# Sequence changes in a minibinder against a GNAT N-acetyltransferase domain

The starting design was a 66-residue minibinder modelled against the GNAT domain of an N-acetyltransferase from Eubacteriales. Nothing here was measured: all structures and outcomes are computed predictions.

Target sequence: MRAIRKDLSDFKSYEFRIITNKEELWNKVADFAQNCSWKAGKSLAQKILESKFEEWERVIVAIENENIAGFCSFTKKDSIEDMEYTPYIGYMFVSELYRGERLSEGLIRVAINYAKKIGFNEVYIVSGEIGLYEKYGFVKIDEKYHNGSMEQIFVKKF

Starting binder: SEITRTDAALSPAAARLGRDFMADVRRAHPGVRLRAPLDDPNDPSSFWVFVTVDGVTLTYLFKRRQ

In silico complex, binder last:
């Protein structure tokens, strides 16, 4: 096999990368997040451009043929700041062009493997989604009213 | 646990693609650690490949075109 993007034998391939501001892709993800269909993407874009990430915090990106297909963050805090839970998988977004490919599962898998590597035994997600993260083995442990809506807090322990 | 899968769980094309990819990576990075392709439990026609180089793990998902 020559290169993953040259896989013409009935398969397409997705690459998942964990990135920091030391990588060329960093600014490309910021641009993608700024311009994607999800309004919260602009907040992540600003965080990326301002490099407001601690040493172990990351952005995780799903890529197909050099196109960004989706992203998430791996951070100490999420949108609800005054909670003791950490770390978070946040800003989960998959482009409409790639929905139904289960890329959110891939992003979560990569985030969990990273969490294990750096010494965490659990990860948290804040979401209003019903049923999605339960499917990936997350358990609802809390609810918090935030910005006019009820958010759920999920954990996956390992 | 039933998490261990054999190459028999993959289609022959998927298994060959995974092996060829791993061979190319191994040739380019002689010290690389590779794991055997892992089936996607939510889509049996898909598989995962993990490549670790110098402590950095790259993850790939191969999916059959619909």
């Amino acid at each position: 096999m020559r290169a993953i993007r040259k896989d013409l034998s009935d398969f397409k391939s997705y690459e998942f990368r964990i990135i920091t501001n030391k990588e060329e892709l960093w600014n490309k993800v910021a641009d993608f997040a700024q311009n994607c269909s999800w309004k919260a993407g602009k907040s992540l874009a600003q965080k990326i451009l301002e490099s407001k990430f601690e040493e172990w915090e990351r952005v995780i990106v799903a890529i197909e043929n050099e196109n960004i297909a989706g992203f998430c963050s791996f951070t100490k805090k999420d949108s609800i700041e005054d909670m003791e839970y950490t770390p978070y998988i946040g800003y989960m977004f998959v482009s409409e062009l790639y929905r139904g490919e289960r890329l959110s599962e891939g992003l979560i898998r990569v985030a969990i493997n990273y969490a294990k590597k750096i010494g965490f035994n659990e990860v948290y997600i804040v979401s209003g989604e019903i049923g999605l993260y339960e499917k990936y083995g997350f358990v609802k442990i809390d609810e918090k009213y935030h910005n006019g809506s009820m958010e759920q807090i999920f954990v996956k322990k390992f | 646990s039933e998490i261990t899968r054999t190459d028999a769980a993959l289609s022959p094309a998927a298994a060959r693609l995974g092996r060829d990819f791993m061979a190319d990576v191994r040739r380019a990075h002689p010290g690389v650690r590779l794991r055997a392709p892992l089936d996607d439990p939510n889509d049996p026609s898909s598989f995962w490949v993990f490549v670790t180089v110098d402590g950095v793990t790259l993850t790939y998902l191969f999916k059959r075109r619909q």

The binder's third strand lay along a target strand, with binder Thr59, Leu61, Lys63 and the loop residue Arg65 making backbone hydrogen bonds to target Phe16, Tyr14, Lys12 and Asp10, respectively. Several binder side chains gathered around target Phe11, while binder Trp48 rested against target Phe16, Gly106 and Arg109. Each mutant was built on and compared with the reference, meaning the best design up to that point.

Mutant 1. The F47V+K63D variant was predicted to lose affinity. Binder Phe47 had packed against target Phe11, and binder Lys63 against target Tyr14 and Glu101. The mutant could not be placed reliably, so its contacts were unknown. Reduced packing or repulsion from target Glu101 could have been responsible, and neither mutation was kept.

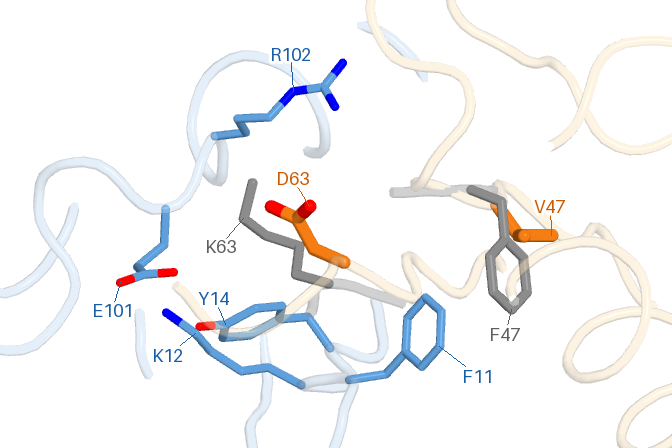
F47V+K63D, with old side chains in gray, new ones in orange, and target Phe11, Lys12, Tyr14, Glu101 and Arg102 in blue. These views use one predicted model apiece and draw its polar contacts as dashes; some don't hold up in repeat predictions, and the text doesn't count them.

Mutant 2. F50E+L58T was modelled as a stronger binder and became the reference. On the binder's second strand, Glu50 exchanged the phenylalanine's packing against target Arg109 for a hydrogen bond to target Asn113. On the third, Thr58 met target Glu15, where leucine had made no lasting contact. Polar side chains may suit these polar neighbours, but neither mutation could be credited separately.

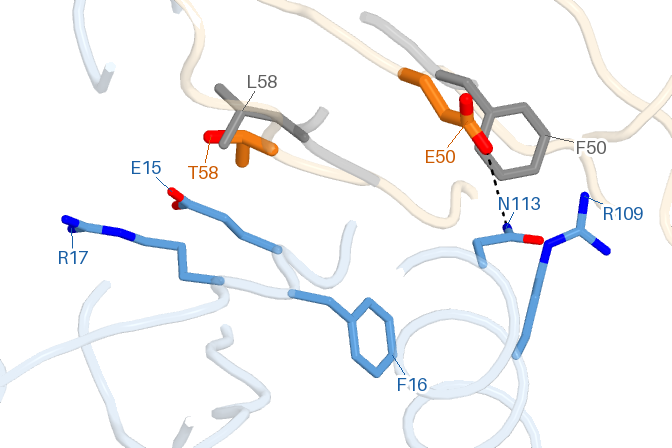
F50E+L58T with target Glu15, Phe16, Arg17, Arg109 and Asn113.

Mutant 3. T59Y brought a large gain in predicted affinity and was carried forward. Binder Tyr59 kept the threonine's backbone bond to target Phe16 and its contact with Val110. It also packed against target Ile18 and Asn113 and hydrogen-bonded to Asn113 and Lys117. The larger side chain probably helped by spanning the target's strand and neighbouring helix.

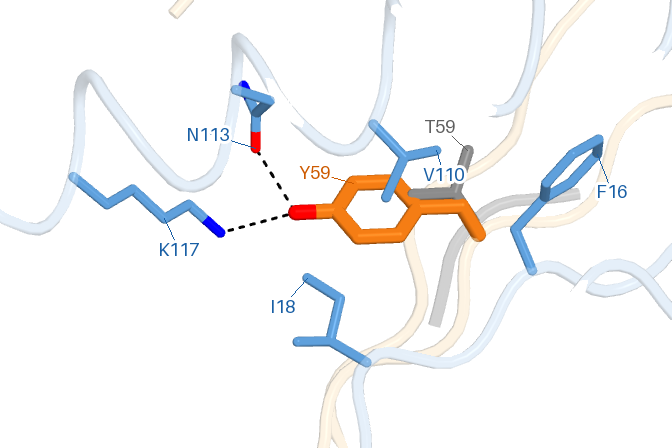
T59Y with target Phe16, Ile18, Val110, Asn113 and Lys117.

Mutant 4. Predicted engagement of the target waned with A13F, which was dropped. Ala13, in the binder's second helix, had only grazed target Phe11. The new ring packed against that residue, but binder Ala14 lost its own contact with it, suggesting that the rigid bulk disturbed the helix's fit.

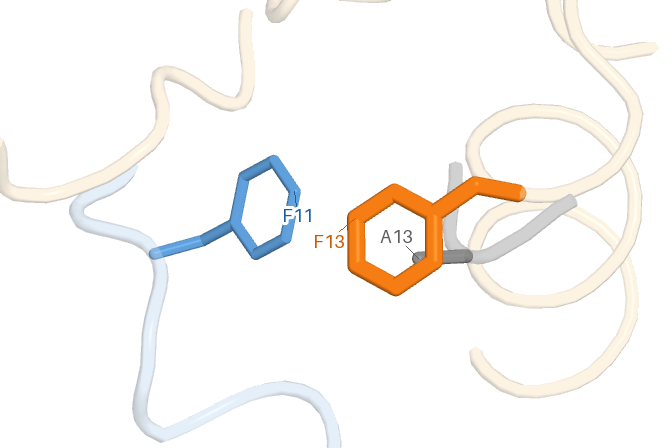
A13F beside target Phe11, with the old binder laid onto the new pose.

Mutant 5. The computed interface improved with S45D, which joined the reference. In a binder loop, Asp45 settled against target Phe11, which serine had merely brushed. Binder Ala13 also gained contact with that ring, and binder Lys63 formed a salt bridge with target Glu101. Aspartate is not an obvious partner for an aromatic ring, so the benefit may have been indirect.

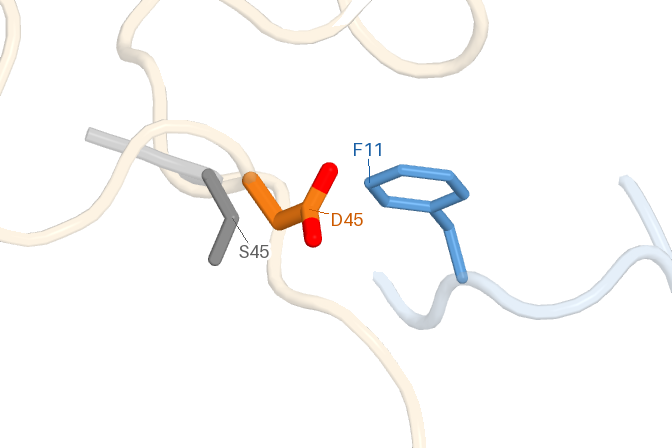
S45D beside target Phe11.

Mutant 6. The A36M variant kept its predicted affinity, and the reference stood. Neither alanine nor methionine at this site on the binder's first strand made a persistent target contact, so the added length apparently had nothing to engage.

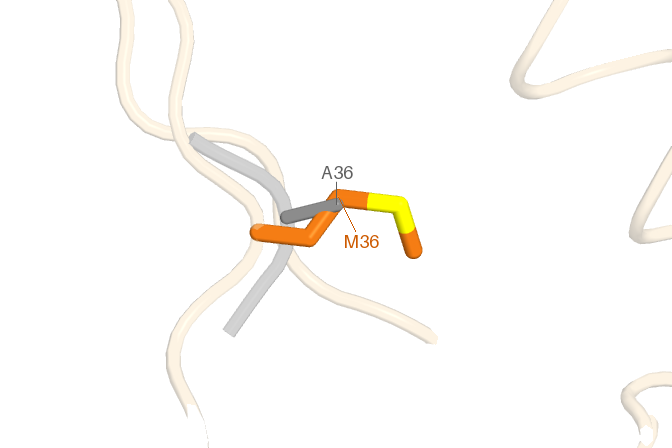
A36M, with no target residue close enough to be drawn.

Mutant 7. Y60G was predicted to be a much weaker binder and was discarded. Tyr60, on the binder's third strand, had lain against target Met1, Ile4 and Glu15, whereas glycine only skimmed target Tyr14. Binder Ala13 and Asp45 also lost contact with target Phe11, and the salt bridge to target Glu101 disappeared. Besides removing packing surface, glycine may have loosened the pairing strand.

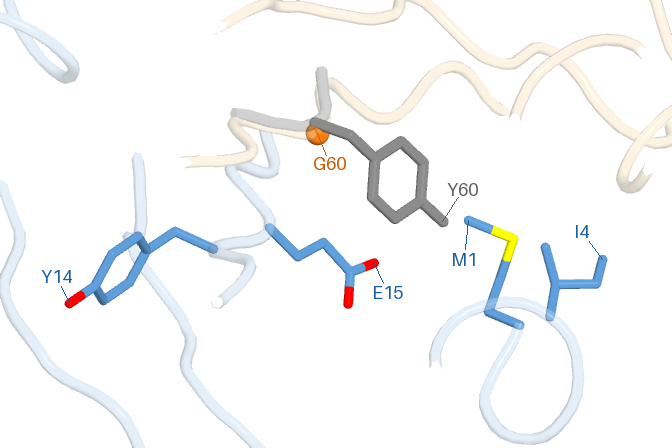
Y60G with target Met1, Ile4, Tyr14 and Glu15.

Mutant 8. As a result of R65D, predicted affinity fell sharply, so arginine stayed. Binder Asp65 retained the backbone bond to target Asp10 and gained a salt bridge with target Lys12. However, it lost arginine's packing against target Phe11 and its hydrogen bonds to the backbone of target Ser9 and Phe11. The new charge pair evidently could not replace a long side chain that donates hydrogen bonds.

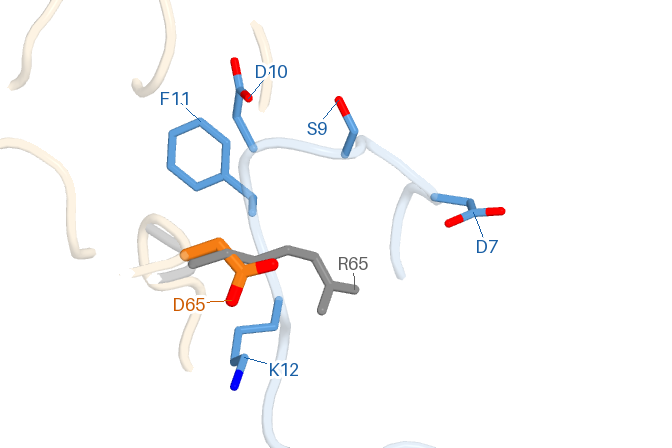
R65D with target Asp7, Ser9, Asp10, Phe11 and Lys12.

Mutant 9. Modelled engagement weakened greatly with R64F, which was not kept. On the binder's third strand, Arg64 had formed a salt bridge with target Asp10 while leaning against target Phe11. Phenylalanine touched both but could not pair with the charge, a likely reason for the loss. The contact of binder Asp45 with target Phe11 and the salt bridge to target Glu101 also vanished.

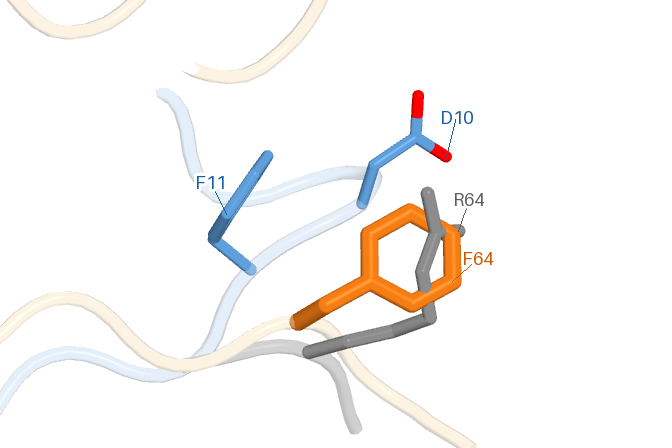
R64F with target Asp10 and Phe11.

Mutant 10. The interface with P37Y was predicted to be better, and this mutant became the reference. Pro37, on the binder's first strand, had lightly touched target Arg109, and tyrosine made only glancing contact with target Arg109 and Asn113. These contacts did not explain the gain, although tyrosine generally suits a strand better than proline does.

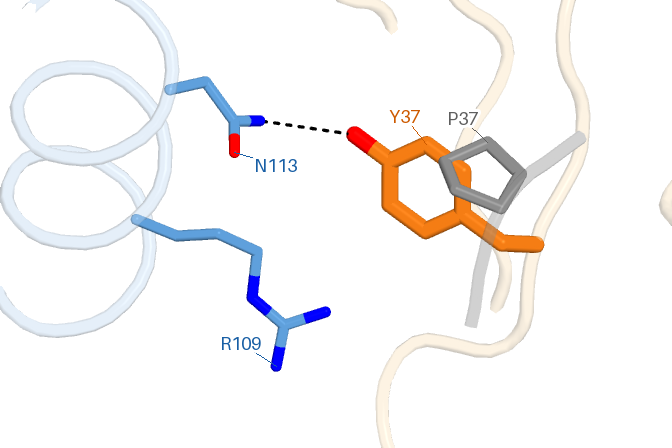
P37Y with target Arg109 and Asn113.

Mutant 11. The Y59M variant lost predicted affinity, so tyrosine remained. Both binder residues bonded to the backbone of target Phe16 and packed against target Val110 and Asn113. Tyrosine's earlier side-chain hydrogen bonds were no longer seen in this reference, so the contacts offered no clear explanation. A rigid ring may fill the site better than flexible methionine or short threonine.

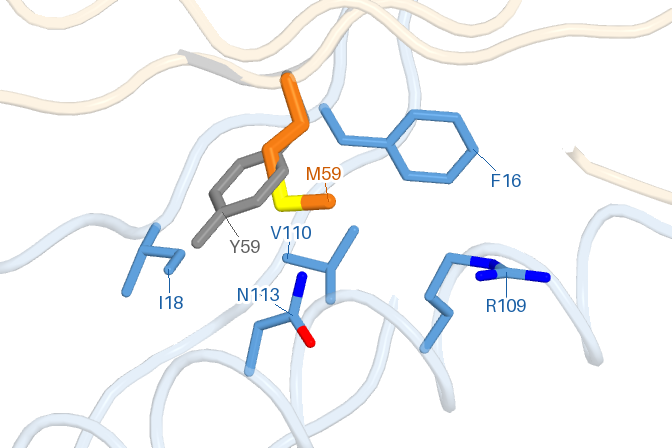
Y59M with target Phe16, Ile18, Arg109, Val110 and Asn113.

Mutant 12. L17F was modelled as an about equally effective binder and was not adopted. From the binder's second helix, either side chain reached target Leu8 and Phe11, suggesting that leucine already supplied enough hydrophobic surface. Binder Asp45 lost its contact with target Phe11 at no evident net cost.

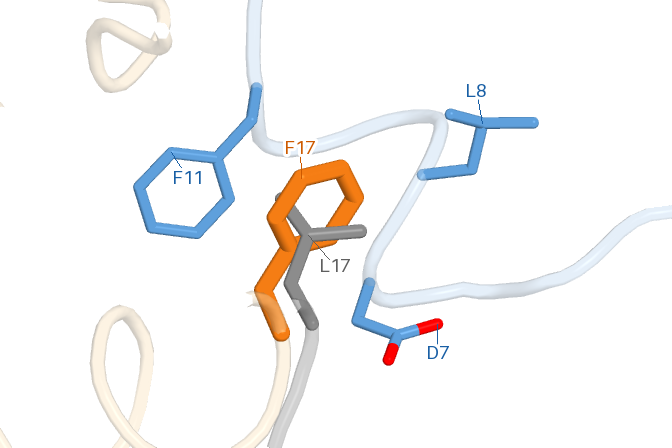
L17F with target Asp7, Leu8 and Phe11.

Mutant 13. With A13L, predicted affinity was neither gained nor lost, and alanine stayed. Binder Ala13 by now touched target Asp7 and Phe11, while leucine touched only Phe11. Leucine may have been easier to accommodate than the phenylalanine tried earlier, but its extra size brought no advantage.

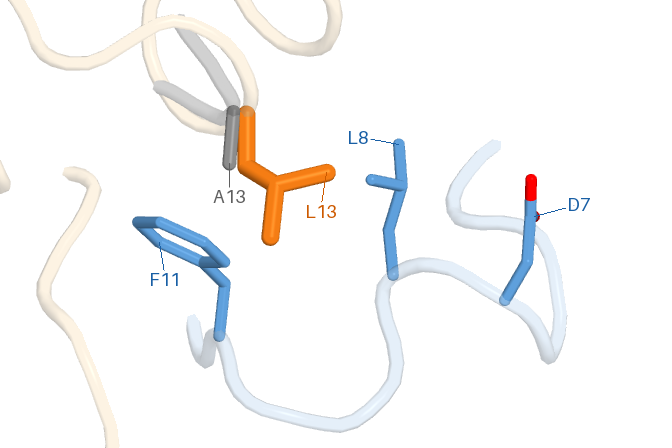
A13L with target Asp7, Leu8 and Phe11.

Mutant 14. Engagement by the D45P variant was predicted to weaken, and it was set aside. Proline in this binder loop still packed against target Phe11, but binder Ala13 no longer did, and binder Lys63 lost its salt bridge with target Glu101. Both interactions had arrived with S45D, supporting the idea that aspartate helped through the binder's overall seating.

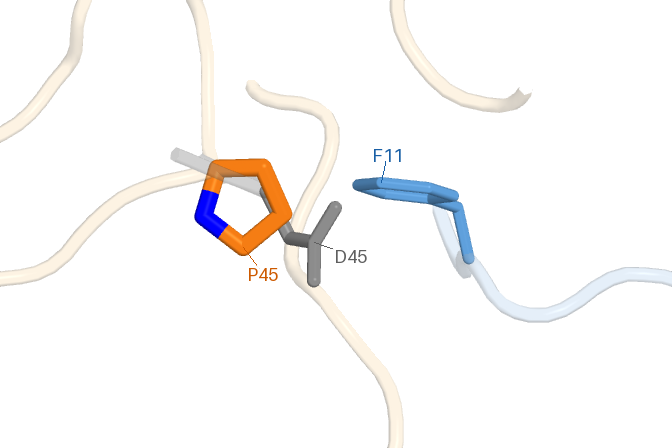
D45P beside target Phe11.

Mutant 15. The computed interface for F62L was about as good as that of the reference, which was retained. Both side chains on the binder's third strand rested against target Ser13, and in the mutant, binder Val51 and Val53 also reached target Met1. An aromatic ring seemed unnecessary here.

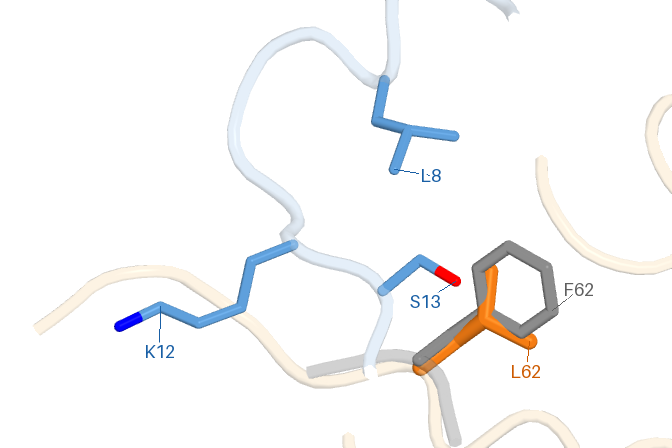
F62L with target Leu8, Lys12 and Ser13.

Mutant 16. The A14S variant was expected to keep its affinity and was not carried forward. Like alanine, serine in the binder's second helix sat against target Phe11, so either small residue appeared to fit. Binder Asp45 lost its packing against that target residue, and binder Arg65 its hydrogen bond to it, without a clear penalty.

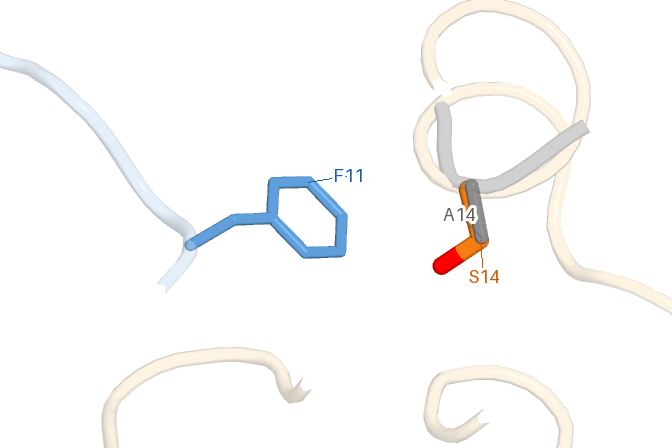
A14S beside target Phe11.

Mutant 17. K63N was a weaker binder in the prediction, so lysine stayed. Binder Asn63 preserved the backbone pairing with target Lys12 but lost lysine's packing against target Tyr14, along with its salt bridge and hydrogen bond to target Glu101. Both length and positive charge probably mattered, which would also fit the result for F47V+K63D.

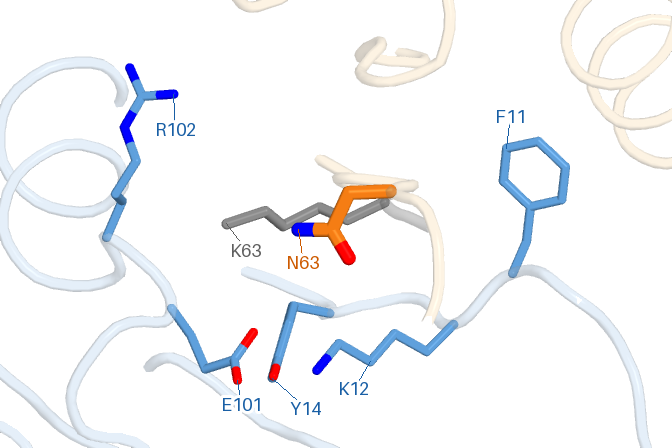
K63N with target Phe11, Lys12, Tyr14, Glu101 and Arg102.

Mutant 18. R33K left predicted affinity essentially unchanged, and the reference stood. This exchange on the binder's first strand preserved the charge, and neither side chain held a steady contact with the target.

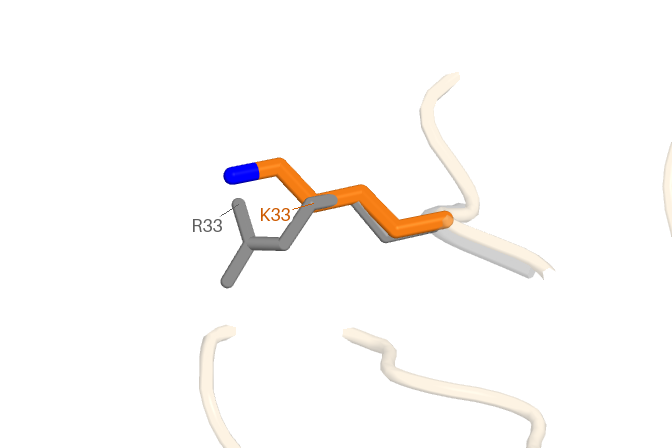
R33K, with no target residue close enough to be drawn.

The best design overall was mutant 10, carrying P37Y+S45D+F50E+L58T+T59Y. It was predicted to bind far better than the start, with a confidently modelled interface.

Final binder: SEITRTDAALSPAAARLGRDFMADVRRAHPGVRLRAYLDDPNDPDSFWVEVTVDGVTTYYLFKRRQ

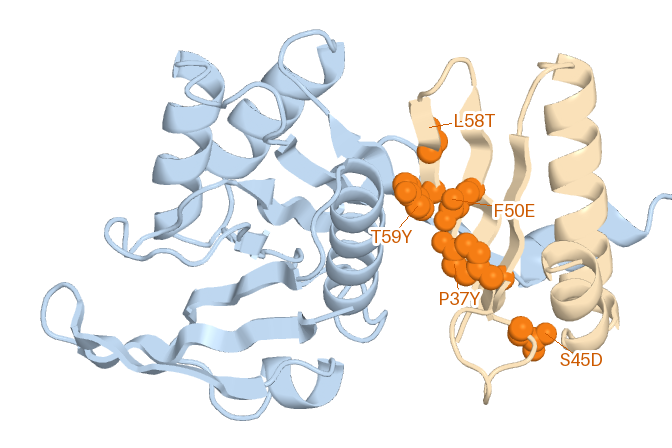
The whole final complex, with the target in pale blue, the binder in pale orange and side chains that differ from the start as orange spheres.

The predictions favored a binder that paired its backbone with the target from Asp10 to Phe16 and supported that pairing with long side chains. On the binder, they favored Tyr59 against the target helix bearing Val110 and Asn113, and a large residue, tyrosine, at position 60. They also favored basic residues at binder positions 63 to 65: lysine for target Glu101, arginine for target Asp10, and another arginine for the backbone around target Phe11. Binder Asp45, Tyr37 and the combination of Glu50 with Thr58 added to predicted binding, while Trp48 stayed in contact but was never varied.

The changes to avoid, by the same predictions, were glycine at binder position 60, loss of the long basic side chains at 63 to 65, threonine or methionine at 59, proline at 37 or 45, and phenylalanine at 13. Extra hydrophobic bulk around target Phe11 brought no predicted gain, and neither did the mutations at binder positions 33 and 36, which made no steady target contact.